# Side-chain substitutions in a nanobody against a winged helix-turn-helix protein

The target was a bacterial winged helix-turn-helix domain-containing protein.

Target sequence: MITQQIGENAGKIWKVIDENGVMDIPGLTKETNLDEQQILLAIGWLSREGKICHFNIDNNWKVQLIY

Starting nanobody, numbered sequentially: QVKLQQSGGGLVQPGGSLRLSCAASESLPRRYLWGWYRQAPGNQRELVATINNGDYALYADSVKGRFTISRDNAKNTVYLQMNNLEPGDTAVYYCNLILARPGGGLDEYWGQGTQVTVSS

Predicted structure:
Amino acid sequence: MITQQIGENAGKIWKVIDENGVMDIPGLTKETNLDEQQILLAIGWLSREGKICHFNIDNNWKVQLIY
Amino acid sequence: QVKLQQSGGGLVQPGGSLRLSCAASESLPRRYLWGWYRQAPGNQRELVATINNGDYALYADSVKGRFTISRDNAKNTVYLQMNNLEPGDTAVYYCNLILARPGGGLDEYWGQGTQVTVSS
């Protein structure tokens, strides 16, 4: 199911961000082997759970966890 | 409703330092994120720095190495230490607090703004 896959991907990117502190989208694609579309869906999932913020800063999309 | 109270701005010469403070009116829940933004006249508000409850900080390139964000949970306060100030740092600085809601989603709160002026 696409919804279940998004939730699983959200858990995967959460762990990668937790290990690195702050990530950008290219870093997430490299570390997870997910494409950008899958990463953006997973970020949306985490955002709805209140676990992540994302920022456009210096022409980069950065993500940071809310612990 | 959480209220944010800012202090610490002012007028300073280039190369000088200032420390901004922002205090929340009540104890914070576990899941929150502090931020500092600034807005110069004629410009849009821009992100300066953020810090989460794991002490991971994010900085705009224009302030890296000069500014330090920090927090004191006992005082429900976030700080911005600004060193080697430049005229381009002149702006109104706003603190920002993002709170995670128990049922999902985020609430966002803003301080009243503090003027920082860097002038020869």

All structures and binding outcomes described here were computed, and none was measured experimentally.

## CDR2 and CDR3

Y56G/G105D gave a predicted gain over the starting design and became the current lead. In CDR2, glycine gave up the tyrosine's packing against target G21 and Y67 but kept the backbone hydrogen bond to target Q64. In CDR3, D105 replaced a backbone hydrogen bond to target R48 with a salt bridge. That charge pair may have outweighed the lost packing, although neither substitution was tested alone.

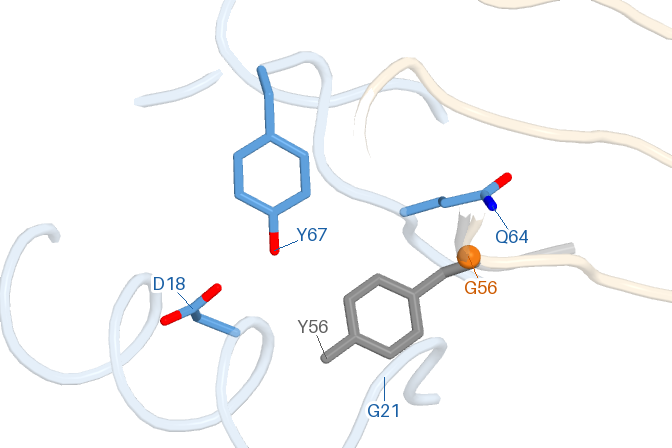
Y56G beside target D18, G21, Q64 and Y67, with the old side chain gray, the new orange and target residues blue. Dashes in these pictures mark polar contacts in a single prediction; some don't hold up in repeat predictions, and the text doesn't count them.

With T50Y/N52Y/G54N, predicted affinity fell sharply. T50 and N52 had hydrogen-bonded to target Q64 and the L65 backbone, respectively. The nanobody now adopted a different pose, with both tyrosines against target D24 and N54 bonded to target E31, suggesting that the original site could not accommodate both rings.

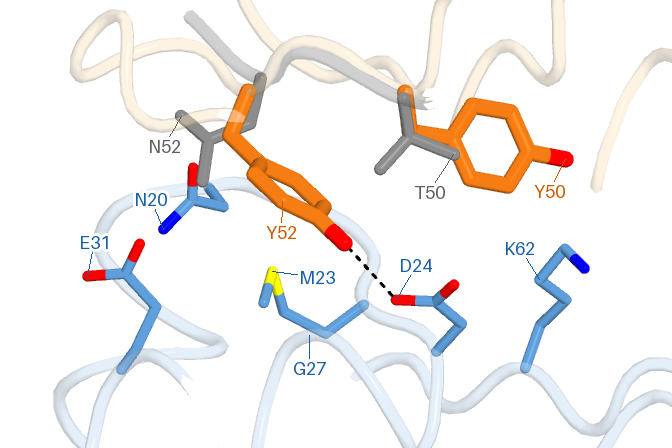
N52Y and T50Y near target M23, D24, G27 and K62, with the old binder laid onto the new pose.

A100L/G104P scored far below the current lead. Both CDR3 residues had only grazed the target around its G50. No reliable pose emerged, so contacts could not explain the loss, though proline may have restricted the loop's shape.

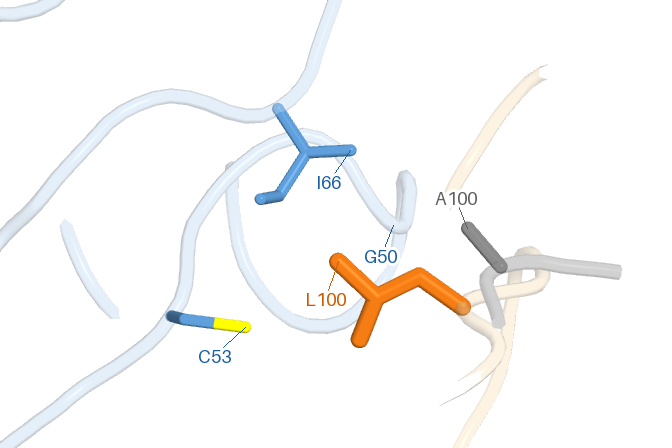
A100L with target G50, C53 and I66.

## CDR1 and CDR3 around target C53 and I66

R30S/L33I, in CDR1, was a better predicted binder and became the current lead. Position 30 remained marginal to the interface. I33 kept leucine's contacts with target C53, F55 and Q64 and also reached I66, while binder I98 gained contact with target F55. The β-branched side chain probably fitted this largely hydrophobic patch more closely.

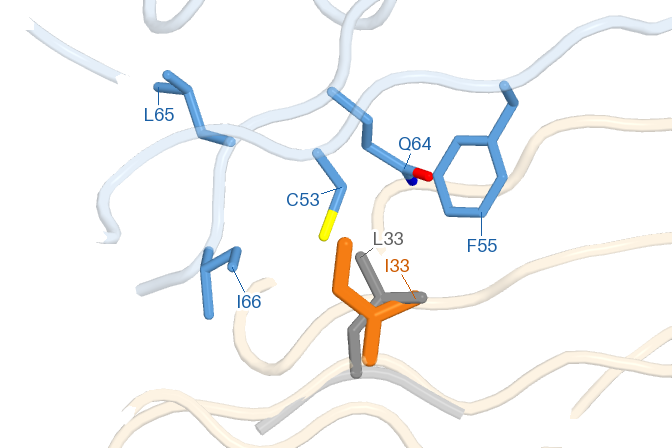
L33I against target C53, F55, Q64 and I66.

D55G/L106T was expected to hurt binding. Position 55 had no stable target contact before or after. L106 had rested on target I66, a contact the smaller, polar threonine failed to keep, and the neighbouring D105 lost its salt bridge to target R48.

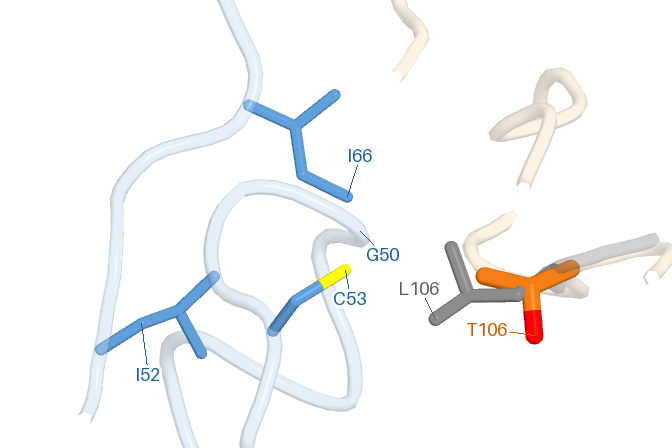
L106T near target G50, I52, C53 and I66.

S30G/L106S also brought a predicted loss. Position 30 still only brushed target Y67, while S106 left target I66 and the D105 salt bridge again disappeared. A new hydrogen bond from binder R31 to the target I66 backbone did not compensate. Leucine at 106 may therefore have helped hold CDR3 in place.

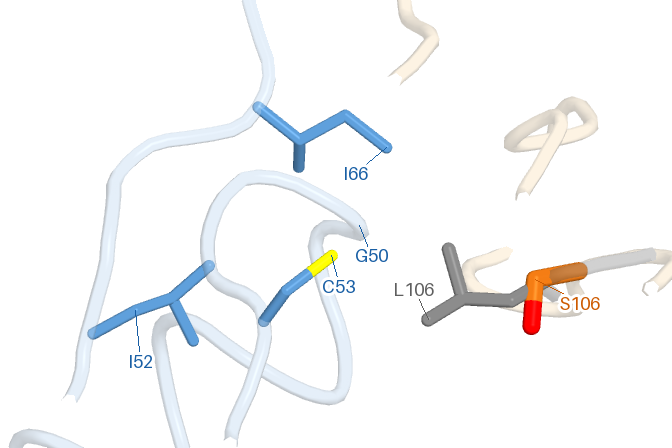
L106S near target G50, I52, C53 and I66.

Predicted affinity fell with I98L/G104D. L98 retained contact with target F55 but lost C53. D104 formed a salt bridge with target R48 as D105 lost its own, so the added carboxylate apparently only relocated an existing interaction.

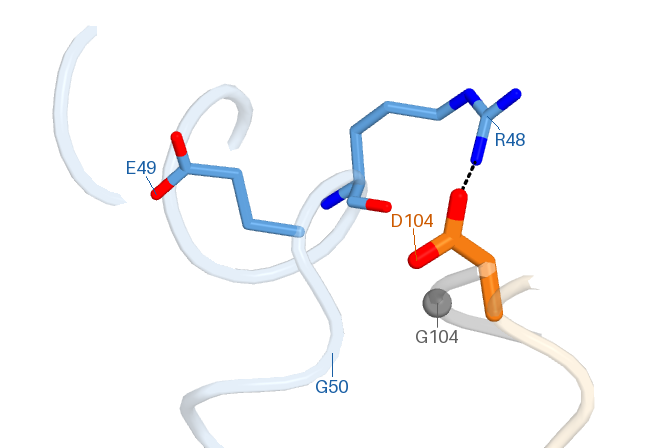
G104D beside target R48, E49 and G50.

## The strand surface around target F55

T50F/Y59F/G104V produced a large predicted loss. F50 lay against target F55 and Q64 but lacked the hydroxyl that had bonded to Q64, and binder I33 and G56 also lost their contacts with that glutamine. Positions 59 and 104 stayed peripheral. Disruption around target Q64 was a plausible cause, though T50F was not isolated.

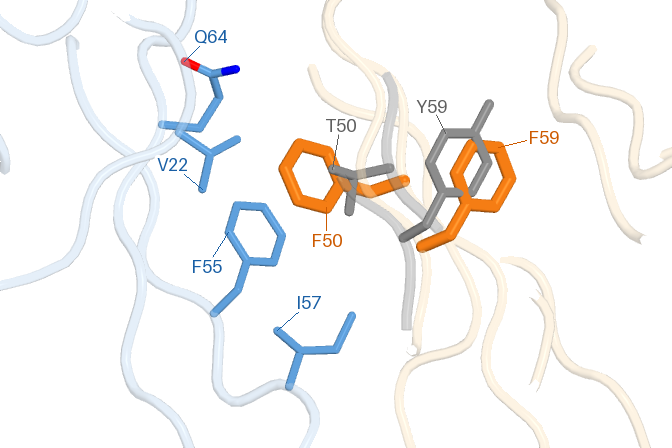
T50F and Y59F with target V22, F55, I57 and Q64.

L58D/G103R/D105G was a much poorer predicted binder. L58 had covered target V22, F55, I57 and K62; aspartate kept V22 and paired with K62 but left the other two. Binder I33 and I98 also lost target F55. R103 preserved the backbone hydrogen bond to target R48, whereas G105 forfeited the salt bridge. The new charge pair seemed a poor exchange for these losses.

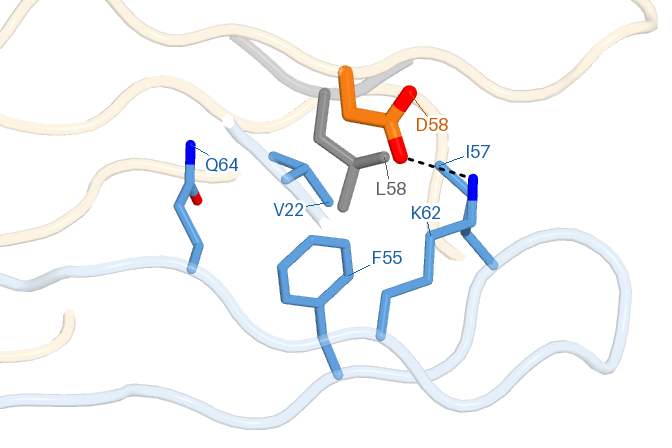
L58D among target V22, F55, I57 and K62.

R31Y/A57V/L58Y likewise scored far below the current lead. R31 had lain against target K51, I66 and Y67, L58 had covered the target F55 patch, and A57 had made little contact. Removing a positive charge near target K51 might have eased repulsion, but the variant had no dependable pose from which to explain the result.

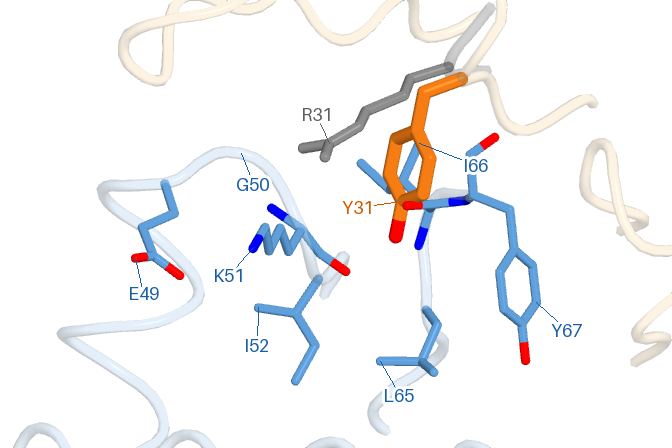
R31Y near target K51, I66 and Y67, with the variant laid onto the earlier design's pose.

## CDR2 between target Y67 and I57

Predicted affinity rose with S30R/N53K/G54R, which became the current lead. Positions 53 and 54 had scarcely reached target Y67; both longer side chains now lay against it, and R54 formed a salt bridge with target D18. Binder Y32 gained a backbone hydrogen bond with target Y67, while the restored R30 stayed peripheral. Long cationic side chains suit aromatic rings, so fuller engagement of this terminal tyrosine may explain the gain.

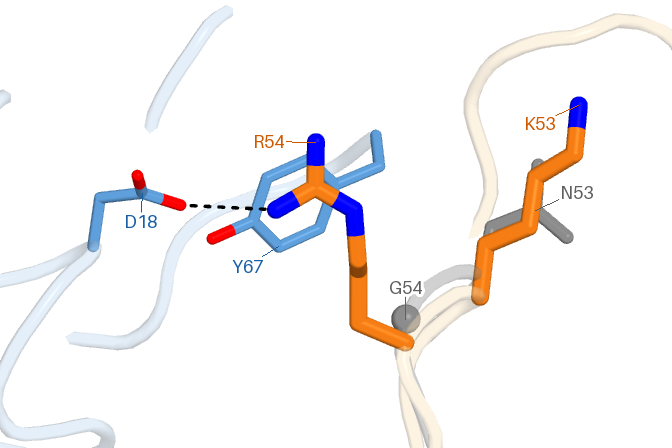
G54R and N53K with target D18 and Y67.

L58W/G104E was expected to hurt binding severely. Tryptophan retained target V22 and I57 but lost F55 and K62, and binder N52 lost its hydrogen bond to target L65. In the current lead, G104 made a backbone hydrogen bond with target G50, which E104 lacked. Both positions may have been too confined for the larger residues.

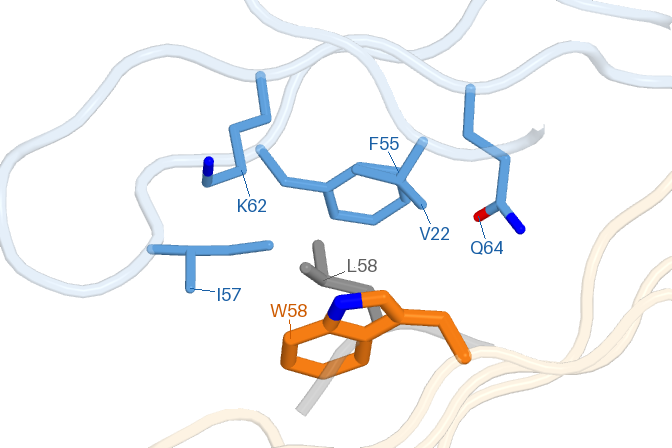
L58W among target V22, F55, I57 and K62.

A large predicted loss followed L58T/L106I. Threonine still touched target V22, F55 and I57 but no longer K62. I106 lost leucine's contact with target G50, and the D105 salt bridge broke. Because isoleucine is also hydrophobic, shape appeared to matter at position 106.

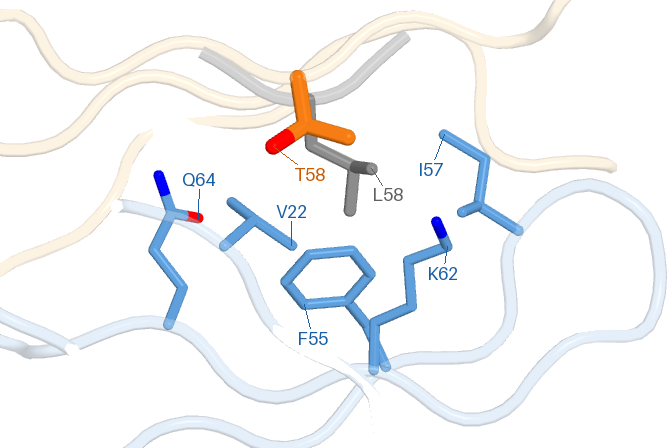
L58T among target V22, F55, I57 and K62.

R54G/A57T left predicted affinity essentially unchanged, and the current lead was retained. Glycine gave up the salt bridge to target D18 and the packing against Y67, while position 57 still only skimmed target V22 and Q64. Unless threonine compensated, R54 had contributed little, pointing to K53 as the likelier source of the earlier gain.

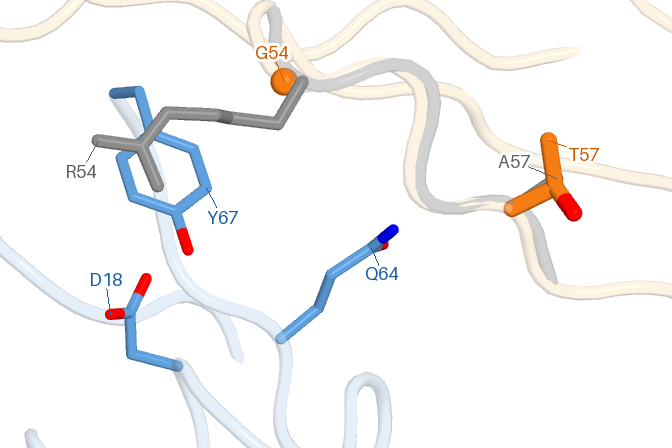
R54G and A57T with target D18, Q64 and Y67.

## The target G50 loop and adjoining strands

R31E/L99V/G104Y scored below the current lead. E31 kept contact with target Y67 but lost I66 and the hydrogen bond to the target G50 backbone. V99 hardly engaged the target. Y104 leaned on target R48 and E49, but the backbone bonds from positions 103 and 104 and the D105 salt bridge were gone, suggesting that new packing could not replace this polar network.

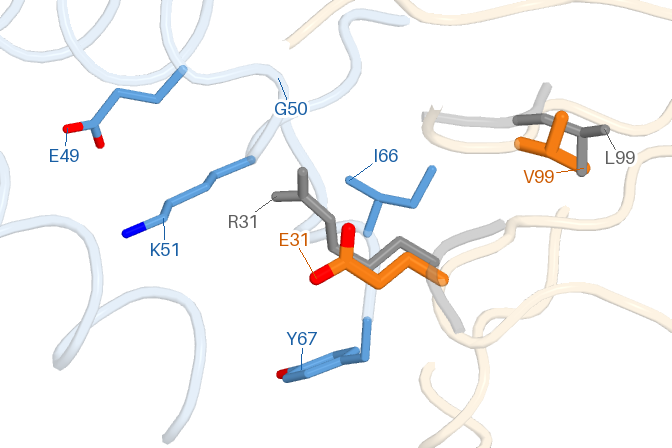
R31E and L99V near target G50, K51, I66 and Y67.

With R30S/R54G/L58D, predicted affinity dropped steeply. Position 30 remained peripheral, and G54 again lost the salt bridge to target D18. Aspartate at 58 once more paired with target K62, while binder positions 33, 58 and 98 all lost target F55. Since R30S and R54G had each been tolerated in other variants, L58D was the probable cause.

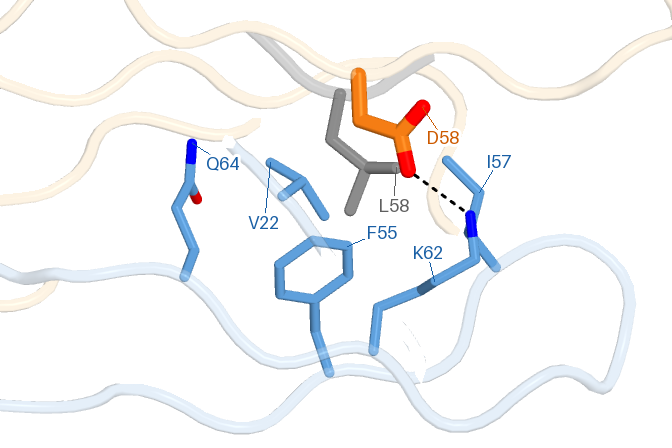
L58D with target V22, F55, I57, K62 and Q64.

## The interface as a whole

The best design came from the S30R/N53K/G54R variant. It differed from the start by L33I/N53K/G54R/Y56G/G105D and was a far better predicted binder, with a confidently modelled interface.

Final sequence: QVKLQQSGGGLVQPGGSLRLSCAASESLPRRYIWGWYRQAPGNQRELVATINKRDGALYADSVKGRFTISRDNAKNTVYLQMNNLEPGDTAVYYCNLILARPGGDLDEYWGQGTQVTVSS

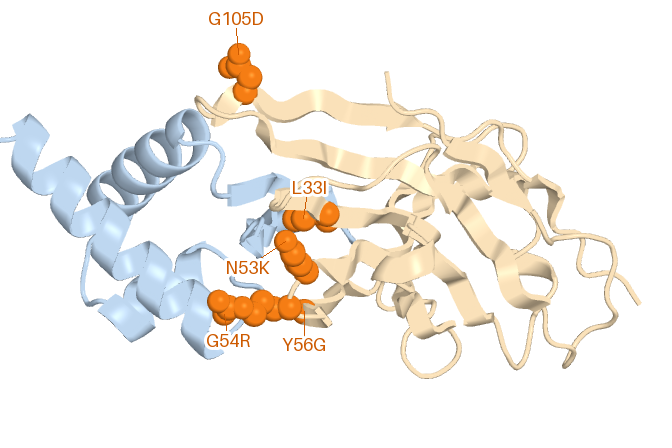
The final complex, with the target pale blue, the binder pale orange and side chains that differ from the start as orange spheres.

Because substitutions were always made in combination, preferences at single positions remained inferences. The predictions favored medium-sized aliphatic side chains, namely binder I33, L47, L58 and I98, over the hydrophobic surface centred on target F55. Beside them, compact polar T50 and N52 supplied hydrogen bonds to target Q64 and L65, and long basic residues at 31 and 53 suited target Y67. In CDR3, the favored arrangement was glycine at 104, aspartate at 105 facing target R48, and leucine at 106.

The predictions disfavored variants carrying aromatic residues at 50 and 52, acidic, polar or aromatic replacements for L58, or any tested replacement for R31, G104 or L106. The salt bridge to target D18 appeared dispensable, and new charge pairs did not rescue variants that lost packing on target F55 or displaced D105 from target R48.